Swapping residues in a minibinder against the DjlA N-terminal domain

The target is a co-chaperone DjlA N-terminal domain-containing protein.

Target sequence: MFNAITALFKQLIEGEDLAGSKNDNPNLAIACLLCEVAGADHQIDQAEKKAKHHLLERLLELTESEADQLLTQAEEQVKDAASLYEFTSQLRELSRPTRFELIKAMWEVAHADGEIDPIEEAVIRKTAELLYVDHSEFIRAKLSVIGE

Starting binder sequence: SSSSSSSSAARAAAILSAVILLILLLAIYKKLKKLAKEIEADDDDDDDDDRDLYAFVMFLIRSVQKRADRVLEKLERIVQ

This is the structural model for those sequences.
């Protein structure tokens, strides 16, 4: 599971295997988050709707038809109280190795383009604090991803 | 006790969901930052469309930061 989550996030950042592979799960997750973040409770503004379409076309390299289908599906999933949260409901506990792997996944996402900006590092650091991942593990996860 | 026997599993699931959401928000933030840099670097624009896209991307970057802060606050309440 945790390796699959890491692989999913690497695919979201890199994108090349998605283009060949066609499974829409990563693109759907991105579209769902964009709808939630943009405040998609109802369509107050046509300019915002048009910008969401354009963003999906540019960010995910989709055609207009593909972006429209994806956005429609994402809006339905957001209303349906979906999907990402439900697959984690079966975990009995959040073990220490699992907490470490989650922090490592955050570093992998942040480092995907070779740079980590301070806002990204601050989010990773706060998450590690809240999960009681101690400083040595936090640093070890960072070094395991950055490599050198 | 009996009514809270499943609360430990629910709490762990809520924590994991919050962290997964943070990882997704981080991925989106990075993609949005990259797109914003590409629009800025592509100086032969001009266009209303690129200007509108850039403004929306910057709005989304701020919205993602605010959402991540709210998820971190929720995570803090869950773990306490």
């Amino acid at each position: 599971m945790f390796n699959a989550i890491t692989a999913l996030f690497k695919q979201l950042i890199e994108g090349e295997d998605l283009a060949g592979s066609k499974n829409d799960n990563p693109n759907l997750a991105i579209a769902c988050l964009l709808c939630e973040v943009a405040g998609a409770d109802h369509q107050i503004d046509q300019a915002e709707k048009k910008a969401k379409h354009h963003l999906l076309e540019r960010l995910l390299e989709l055609t207009e038809s593909e972006a429209d289908q994806l956005l429609t599906q994402a809006e339905e999933q957001v209303k349906d109280a979906a999907s990402l949260y439900e697959f984690t409901s079966q975990l009995r506990e959040l073990s220490r190795p699992t907490r470490f792997e989650l922090i490592k996944a955050m570093w992998e996402v942040a480092h995907a383009d070779g740079e980590i900006d301070p806002i990204e590092e601050a989010v990773i650091r706060k998450t590690a604090e809240l999960l009681y991942v101690d400083h040595s593990e936090f640093i070890r996860a960072k070094l395991s991803v950055i490599g050198e | 006790s009996s009514s809270s026997s499943s609360s430990s599993a629910a709490r762990a699931a809520a924590i994991l969901s919050a962290v997964i959401l943070l990882i997704l928000l981080l991925a989106i933030y990075k993609k949005l930052k990259k797109l914003a840099k590409e629009i800025e670097a592509d100086d032969d624009d001009d266009d209303d469309d690129d200007r509108d896209l850039y403004a929306f991307v910057m709005f989304l970057i701020r919205s993602v930061q605010k959402r991540a802060d709210r998820v971190l606050e929720k995570l803090e309440r869950i773990v306490q």

Every structure and binding outcome here comes from prediction, and none has been measured.

Our model estimates that S17N+F56A+V79L sharply diminishes binding compared with the starting binder, our reference. The mutant has no reliable docked position. In the reference, binder Ser17 (first helix) hydrogen-bonds to target Thr88, while binder Phe56 (second helix) lies against target Ala51, Lys52 and Leu55. Binder Val79 only grazes the target. Losing the Phe56 ring is a plausible cause, but the three swaps can't be separated.

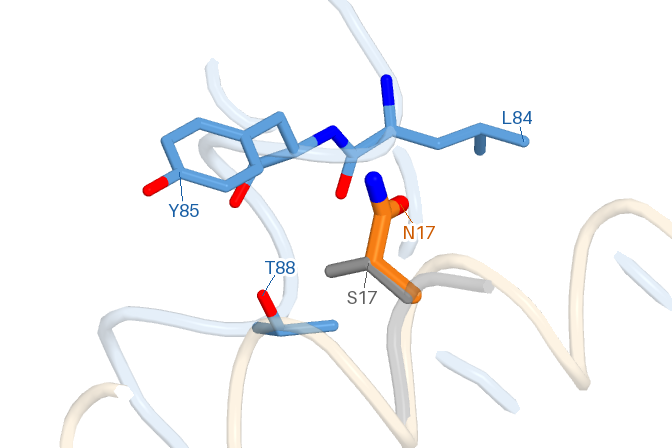
S17N beside target Leu84, Tyr85 and Thr88, with the old side chain gray, the new one orange and target residues blue. Only one of the repeated predictions is pictured each time, with dashes for its possible hydrogen bonds; the text follows the consensus of the predictions, so the two can differ.

Carrying S17N+I28L, the binder is predicted to attach more firmly. Binder position 17 trades its contacts with target Tyr85 and Thr88 for one with Phe87 in the same loop. Further along the first helix, binder position 28 shifts from target Ile30 to Leu33, staying on hydrophobic surface. Either swap could be responsible, though Asn17 is evidently compatible with docking. This mutant becomes the reference.

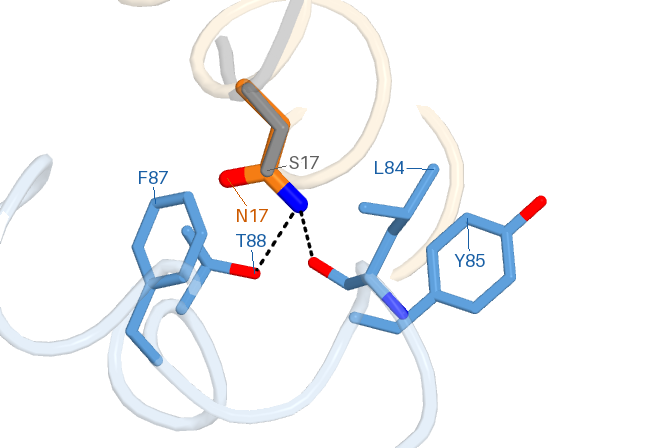
S17N with target Leu84, Tyr85, Phe87 and Thr88.

Let's talk about S63G. It is predicted to help binding. Binder position 63, in the second helix, only brushes target Val37 before and after. The differences are elsewhere: binder Ala9 gains a backbone hydrogen bond with target Leu91, and binder Ala12 and Ala13 meet target Leu91 and Gln90, while binder Ile23 leaves target Phe9. Glycine usually destabilizes helices, but here it may let the binder settle differently. Gly63 joins the reference.

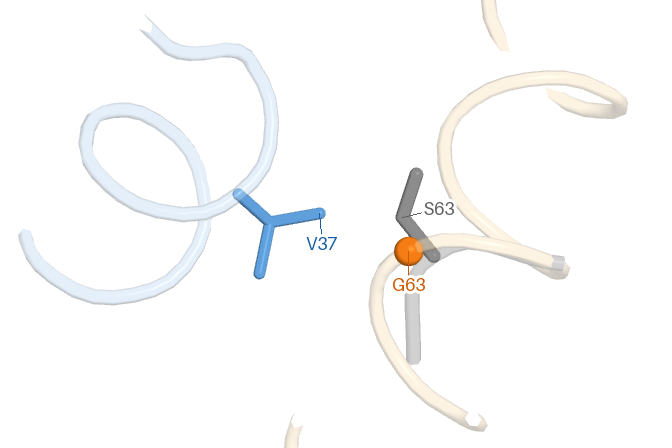
S63G next to target Val37.

Our model estimates that L32N+L35K greatly weakens binding, leaving no trustworthy complex. In the reference, binder Leu32 and Leu35 sit about a turn apart on the first helix and cover target Leu55 and Arg58. Asparagine is a poor partner for a leucine, and lysine would bring a positive charge near the arginine. Either could do the damage, and both leucines stay.

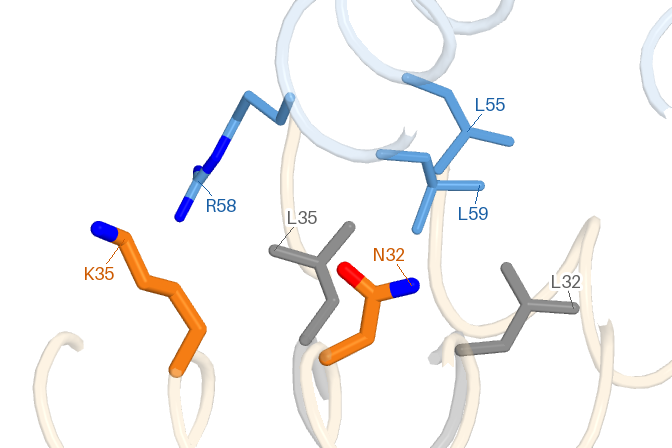
L32N+L35K laid onto the earlier design's pose, with target Leu55, Arg58 and Leu59.

Carrying L26K+K33S+G63L, the binder is expected to attach far less firmly, and the model can't place it with confidence. Binder Leu26 normally nestles among target Met106, Val109, Glu120 and Ile124, a largely greasy site where a lysine would probably be costly to bury. The mutant also gives up binder Lys33's salt bridge to target Asp117 and adds bulk near target Val37. With several suspects and no way to choose, we keep the reference.

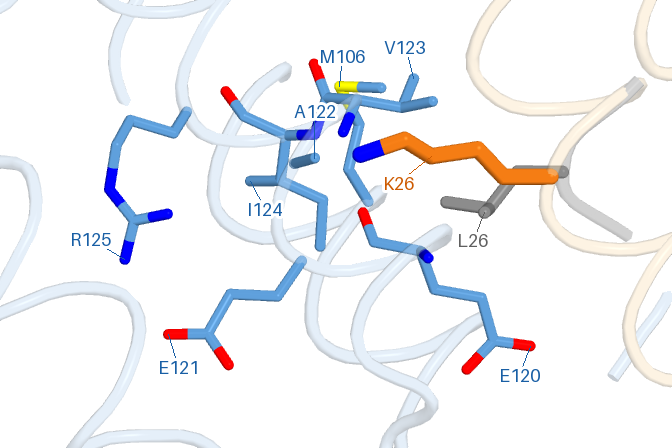
L26K laid onto the earlier design's pose, with target Met106, Glu120, Val123 and Ile124 among the residues shown.

Let's talk about V79T. It leaves predicted binding about the same. Near the binder's C-terminus, Val79 rests on target Leu130. The similarly shaped threonine instead hydrogen-bonds to that residue's backbone, and its own backbone bonds to target Tyr132. Meanwhile, the bond from binder Ala9 to target Leu91 disappears. The gains and losses may simply cancel, and the reference keeps valine.

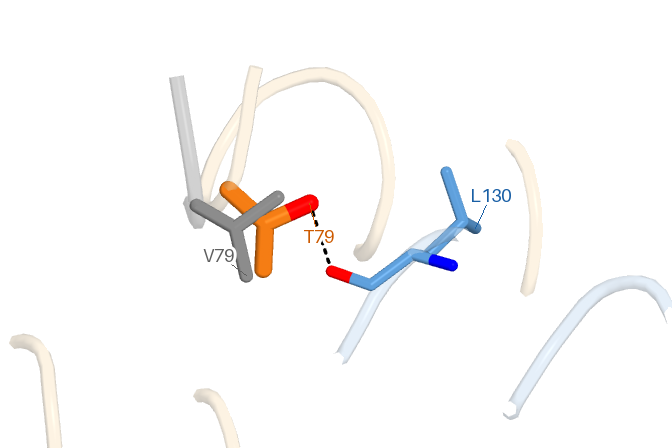
V79T beside target Leu130.

Our model estimates that L21I diminishes binding. Binder Leu21, in the first helix, touches both target Leu33 and Tyr85, whereas isoleucine reaches only Tyr85. Other contacts reshuffle, with binder Leu24 picking up target Leu33 and binder Leu28 losing target Leu34. The two side chains are equally large, so isoleucine's branch near the backbone probably fits less well. Leu21 stays.

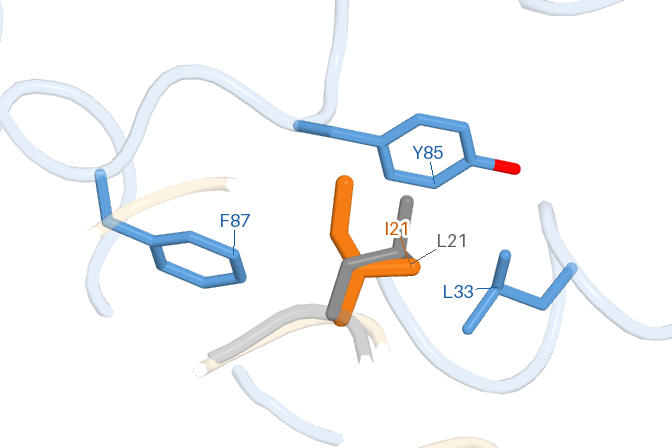
L21I among target Leu33, Tyr85 and Phe87.

Carrying L28E+Y29F+F56Y, the binder is predicted to hold less firmly. Binder Leu28 had covered target Ile30, Leu33 and Leu34, and glutamate finds no lasting partner. Neither does binder Tyr56, although Phe56 had touched target Ala38, Glu48, Ala51, Lys52 and Leu55. Binder Phe29 keeps the tyrosine's neighbors but lacks the hydroxyl to bond with target Asp117. Each swap removes something, so the blame can't be assigned, and none is kept.

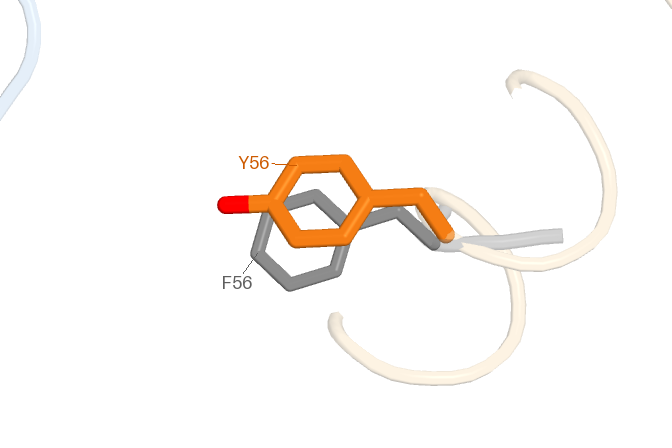
F56Y with the old binder laid onto the new pose, where no target residue is close enough to be drawn.

Let's talk about N17S. It is predicted to hurt binding badly. In the current reference, binder Asn17 lies against target Glu86 and Phe87 and hydrogen-bonds to the backbone of Phe87 and Thr88. Serine still touches Phe87 but bonds to the target's Tyr85 backbone instead, and binder Ala9, Ala12 and Ala13 lose contacts along the same loop. This reversal isolates position 17, and suggests that the longer amide holds the loop in a way serine can't. Asn17 stays.

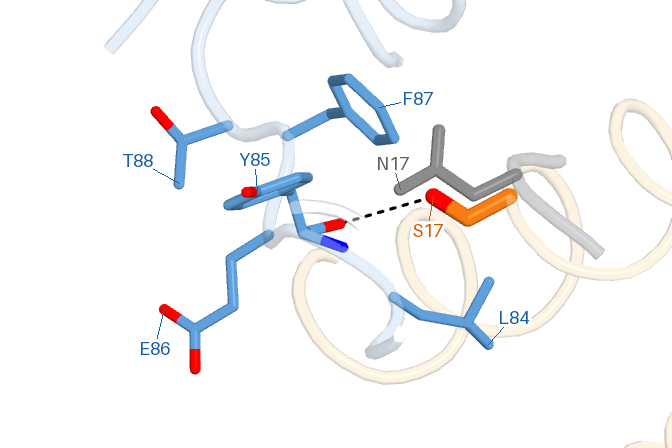
N17S along the target stretch from Leu84 to Thr88.

Our model estimates that L24R weakens binding. Binder Leu24, midway along the first helix, sits against target Ile5 and Phe9. Arginine reaches to target Leu12 and Tyr85 instead and forms no salt bridge, while contacts near the binder's N-terminus drop away. A long, charged side chain seems a poor substitute on this hydrophobic surface, so the reference is unchanged.

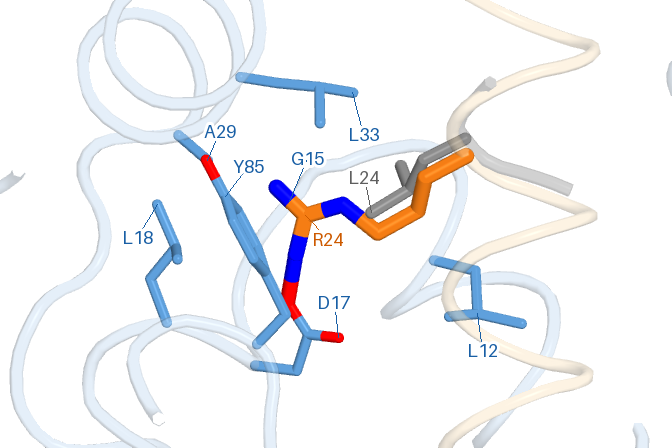
L24R with nearby target residues including Leu12, Leu33 and Tyr85.

Carrying E38Q, the binder is expected to attach about as firmly as before. Binder Glu38, late in the first helix, forms a salt bridge with target Arg58, which the neutral glutamine only skims. That pairing apparently adds little, as is common when charges sit at the edge of an interface and water competes for them. We keep Glu38.

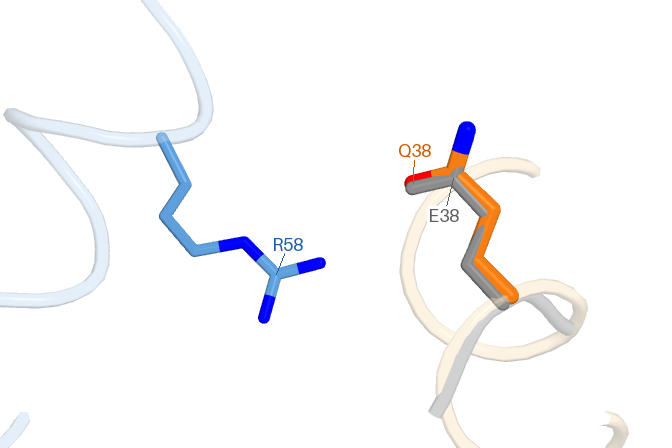
E38Q opposite target Arg58.

Let's talk about I20N+E76R. The pair hurts predicted binding. Binder Asn20 still touches target Phe9 and Phe87, as the isoleucine did, and binder Arg76 still touches target Leu130, as the glutamate did. Binder Ala9 and Ala13 lose contacts with the target loop. The unchanged partners explain little, though a polar amide probably suits two aromatic rings less well than isoleucine does. Neither swap is tested alone or carried forward.

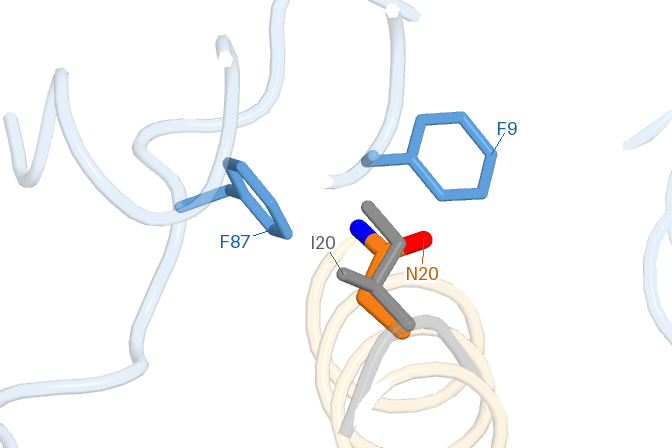
I20N with target Phe9 and Phe87.

Our model estimates that L28R+V79L drastically diminishes binding, with no dependable docking. Arginine puts a charge where binder Leu28 met target Ile30, Leu33 and Leu34, which would fit the decline in the mutant containing Glu28. However, V79L, beside target Leu130, was also in an earlier mutant that couldn't be placed, so it remains a suspect too. The reference stands.

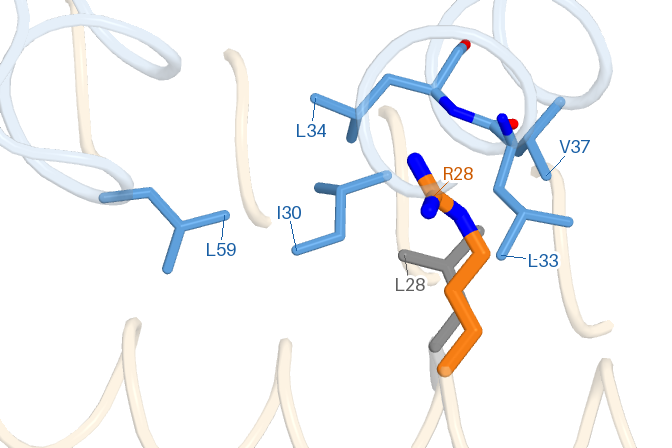
L28R laid onto the earlier design's pose, with target Ile30, Leu33, Leu34, Val37 and Leu59.

Carrying I15Y, the binder is predicted to attach much less firmly. Binder Ile15, early in the first helix, touches target Leu94. Tyrosine keeps that contact, adds target Leu131 and hydrogen-bonds to the target's Leu130 backbone, but binder Ala9, Ala12 and Ala13 lose contacts with target Gln90 and Leu91. The ring may wedge this end of the helix away. Similar losses accompanied V79T without harm, though, so they don't explain the size of the drop. Ile15 stays.

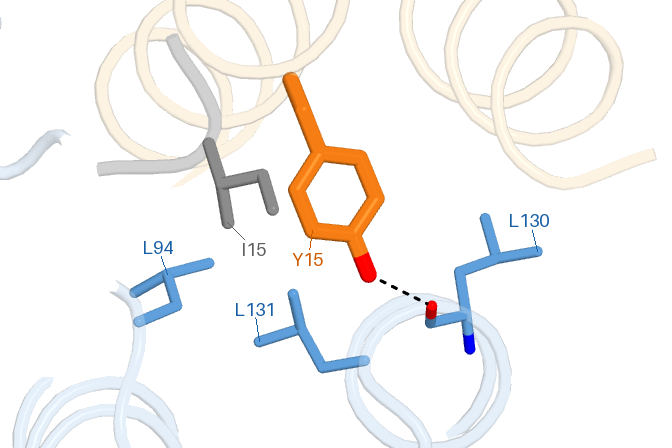
I15Y near target Leu94, Leu130 and Leu131.

Let's talk about I20D. It is expected to hurt binding. Binder position 20 gives up target Phe9 and Phe87 for a salt bridge with target Arg92, and binder Ala9 and Ala12 lose loop contacts. The new charge pair apparently doesn't repay the lost hydrophobic contact. Together with the Asn20 mutant, this points to a nonpolar preference here, and the reference keeps isoleucine.

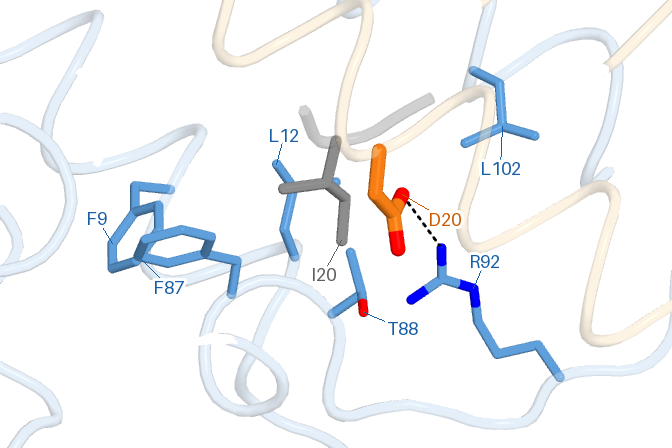
I20D with target residues including Phe9, Phe87 and Arg92.

Our model estimates that L22I+F59K+V64S boosts binding. In the binder's second helix, Phe59 had leaned on target Ala38, and Lys59 instead forms a salt bridge with target Glu48. Binder Ser64 only grazes target Val37, which the valine touched more fully. In the first helix, binder position 22 stays in light contact with target Met106 and Thr127 and now also brushes Val123. The salt bridge is an appealing explanation, but it isn't isolated. All three swaps enter the reference.

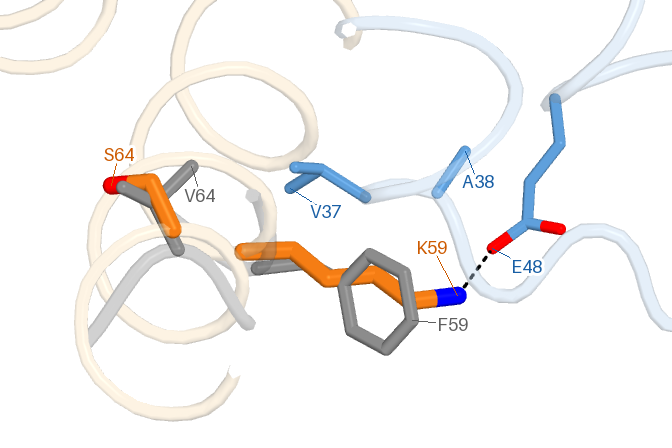
F59K and V64S with target Val37, Ala38 and Glu48.

Carrying L60A, the binder is predicted to attach with roughly equal firmness. Binder Leu60 rests on target Val37 and Ala38, which alanine hardly reaches. Other contacts shift both ways: binder Val57 meets target Leu55 and binder Lys59 bonds to the target's Ala38 backbone, while binder Leu28 loses target Leu34. The neighbors may be compensating for the smaller side chain. With no clear gain, Leu60 stays.

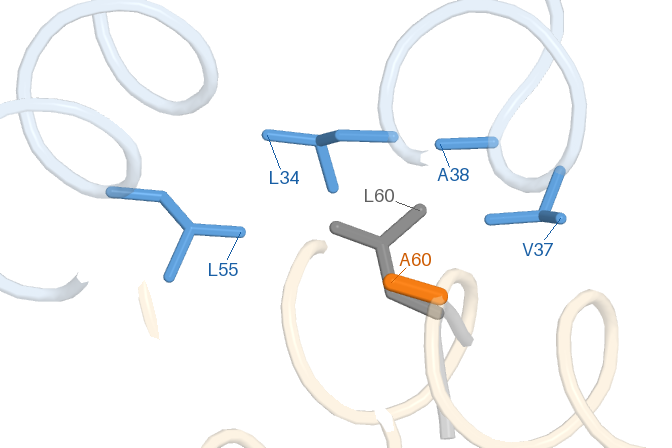
L60A near target Leu34, Val37, Ala38 and Leu55.

Let's talk about A12E+L24V+A27L. The combination hurts predicted binding. Binder position 12 moves from target Leu91 and Glu93 to Leu94, and binder position 24 from target Ile5 and Phe87 to Leu33. Binder Leu27 makes fuller contact with target Val109 than alanine did, but binder Ala9 and Ala13 lose loop contacts. Repulsion between binder Glu12 and target Glu93 could contribute, as could the shorter Val24. None of the three is kept.

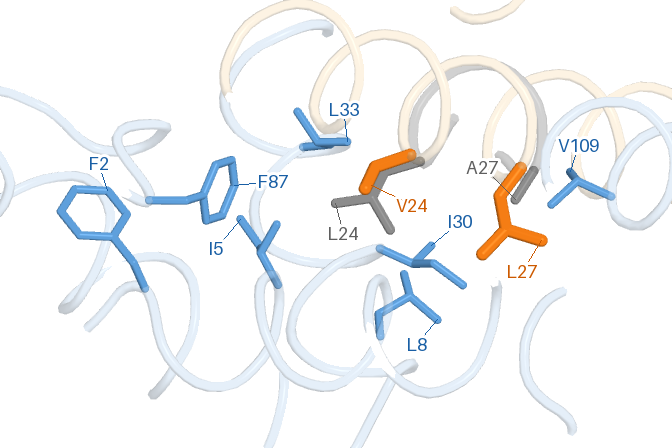
L24V and A27L with target residues including Ile5, Leu33, Phe87 and Val109.

The best design overall is the reference carrying S17N+L22I+I28L+F59K+S63G+V64S. It has a confidently modelled interface and is predicted to bind far better than the starting binder.

Final binder sequence: SSSSSSSSAARAAAILNAVILIILLLALYKKLKKLAKEIEADDDDDDDDDRDLYAFVMKLIRGSQKRADRVLEKLERIVQ

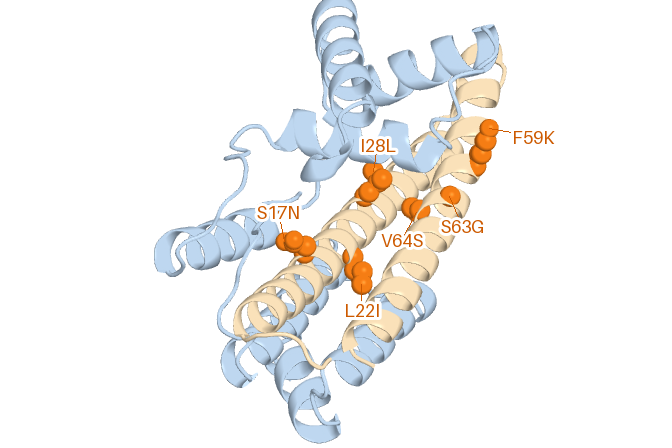
The final complex, with the target pale blue, the binder pale orange and the side chains that differ from the start as orange spheres.

For this target, the predictions favor a long hydrophobic face on the binder's first helix. Binder Ile15, Leu16 and Val19 cover the surface around target Leu94 and Leu102, binder Ile20, Leu21 and Leu24 meet target Phe87, Tyr85 and Ile5, and binder Leu26 lies among target Met106, Val109 and Ile124. Binder Leu28, Leu32 and Leu35 continue across target Leu33, Leu34, Leu55 and Leu59, joined by Phe56 from the second helix. Single swaps support aliphatic side chains at 15, 20, 21 and 24, while the evidence for 26, 28, 32, 35 and 56 comes only from combinations.

Among polar residues, the predictions most clearly favor binder Asn17, which bonds to the target's loop backbone at Phe87 and Thr88. They also prefer glycine to serine at binder position 63. The modelled complex has binder Tyr29, Lys30, Lys33 and Lys37 engaging the target's acidic Asp113, Glu115, Asp117 and Glu120, and binder Lys59 paired with target Glu48, though none of these is tested alone. Binder positions 38, 60 and 79 each tolerate the single swap tried.

The predictions argue against putting charged or polar residues on the hydrophobic face, a bulky ring at binder position 15, serine at 17 or isoleucine at 21. They favor preserving the nonpolar fit and the loop hydrogen bonds over adding a new contact at their expense.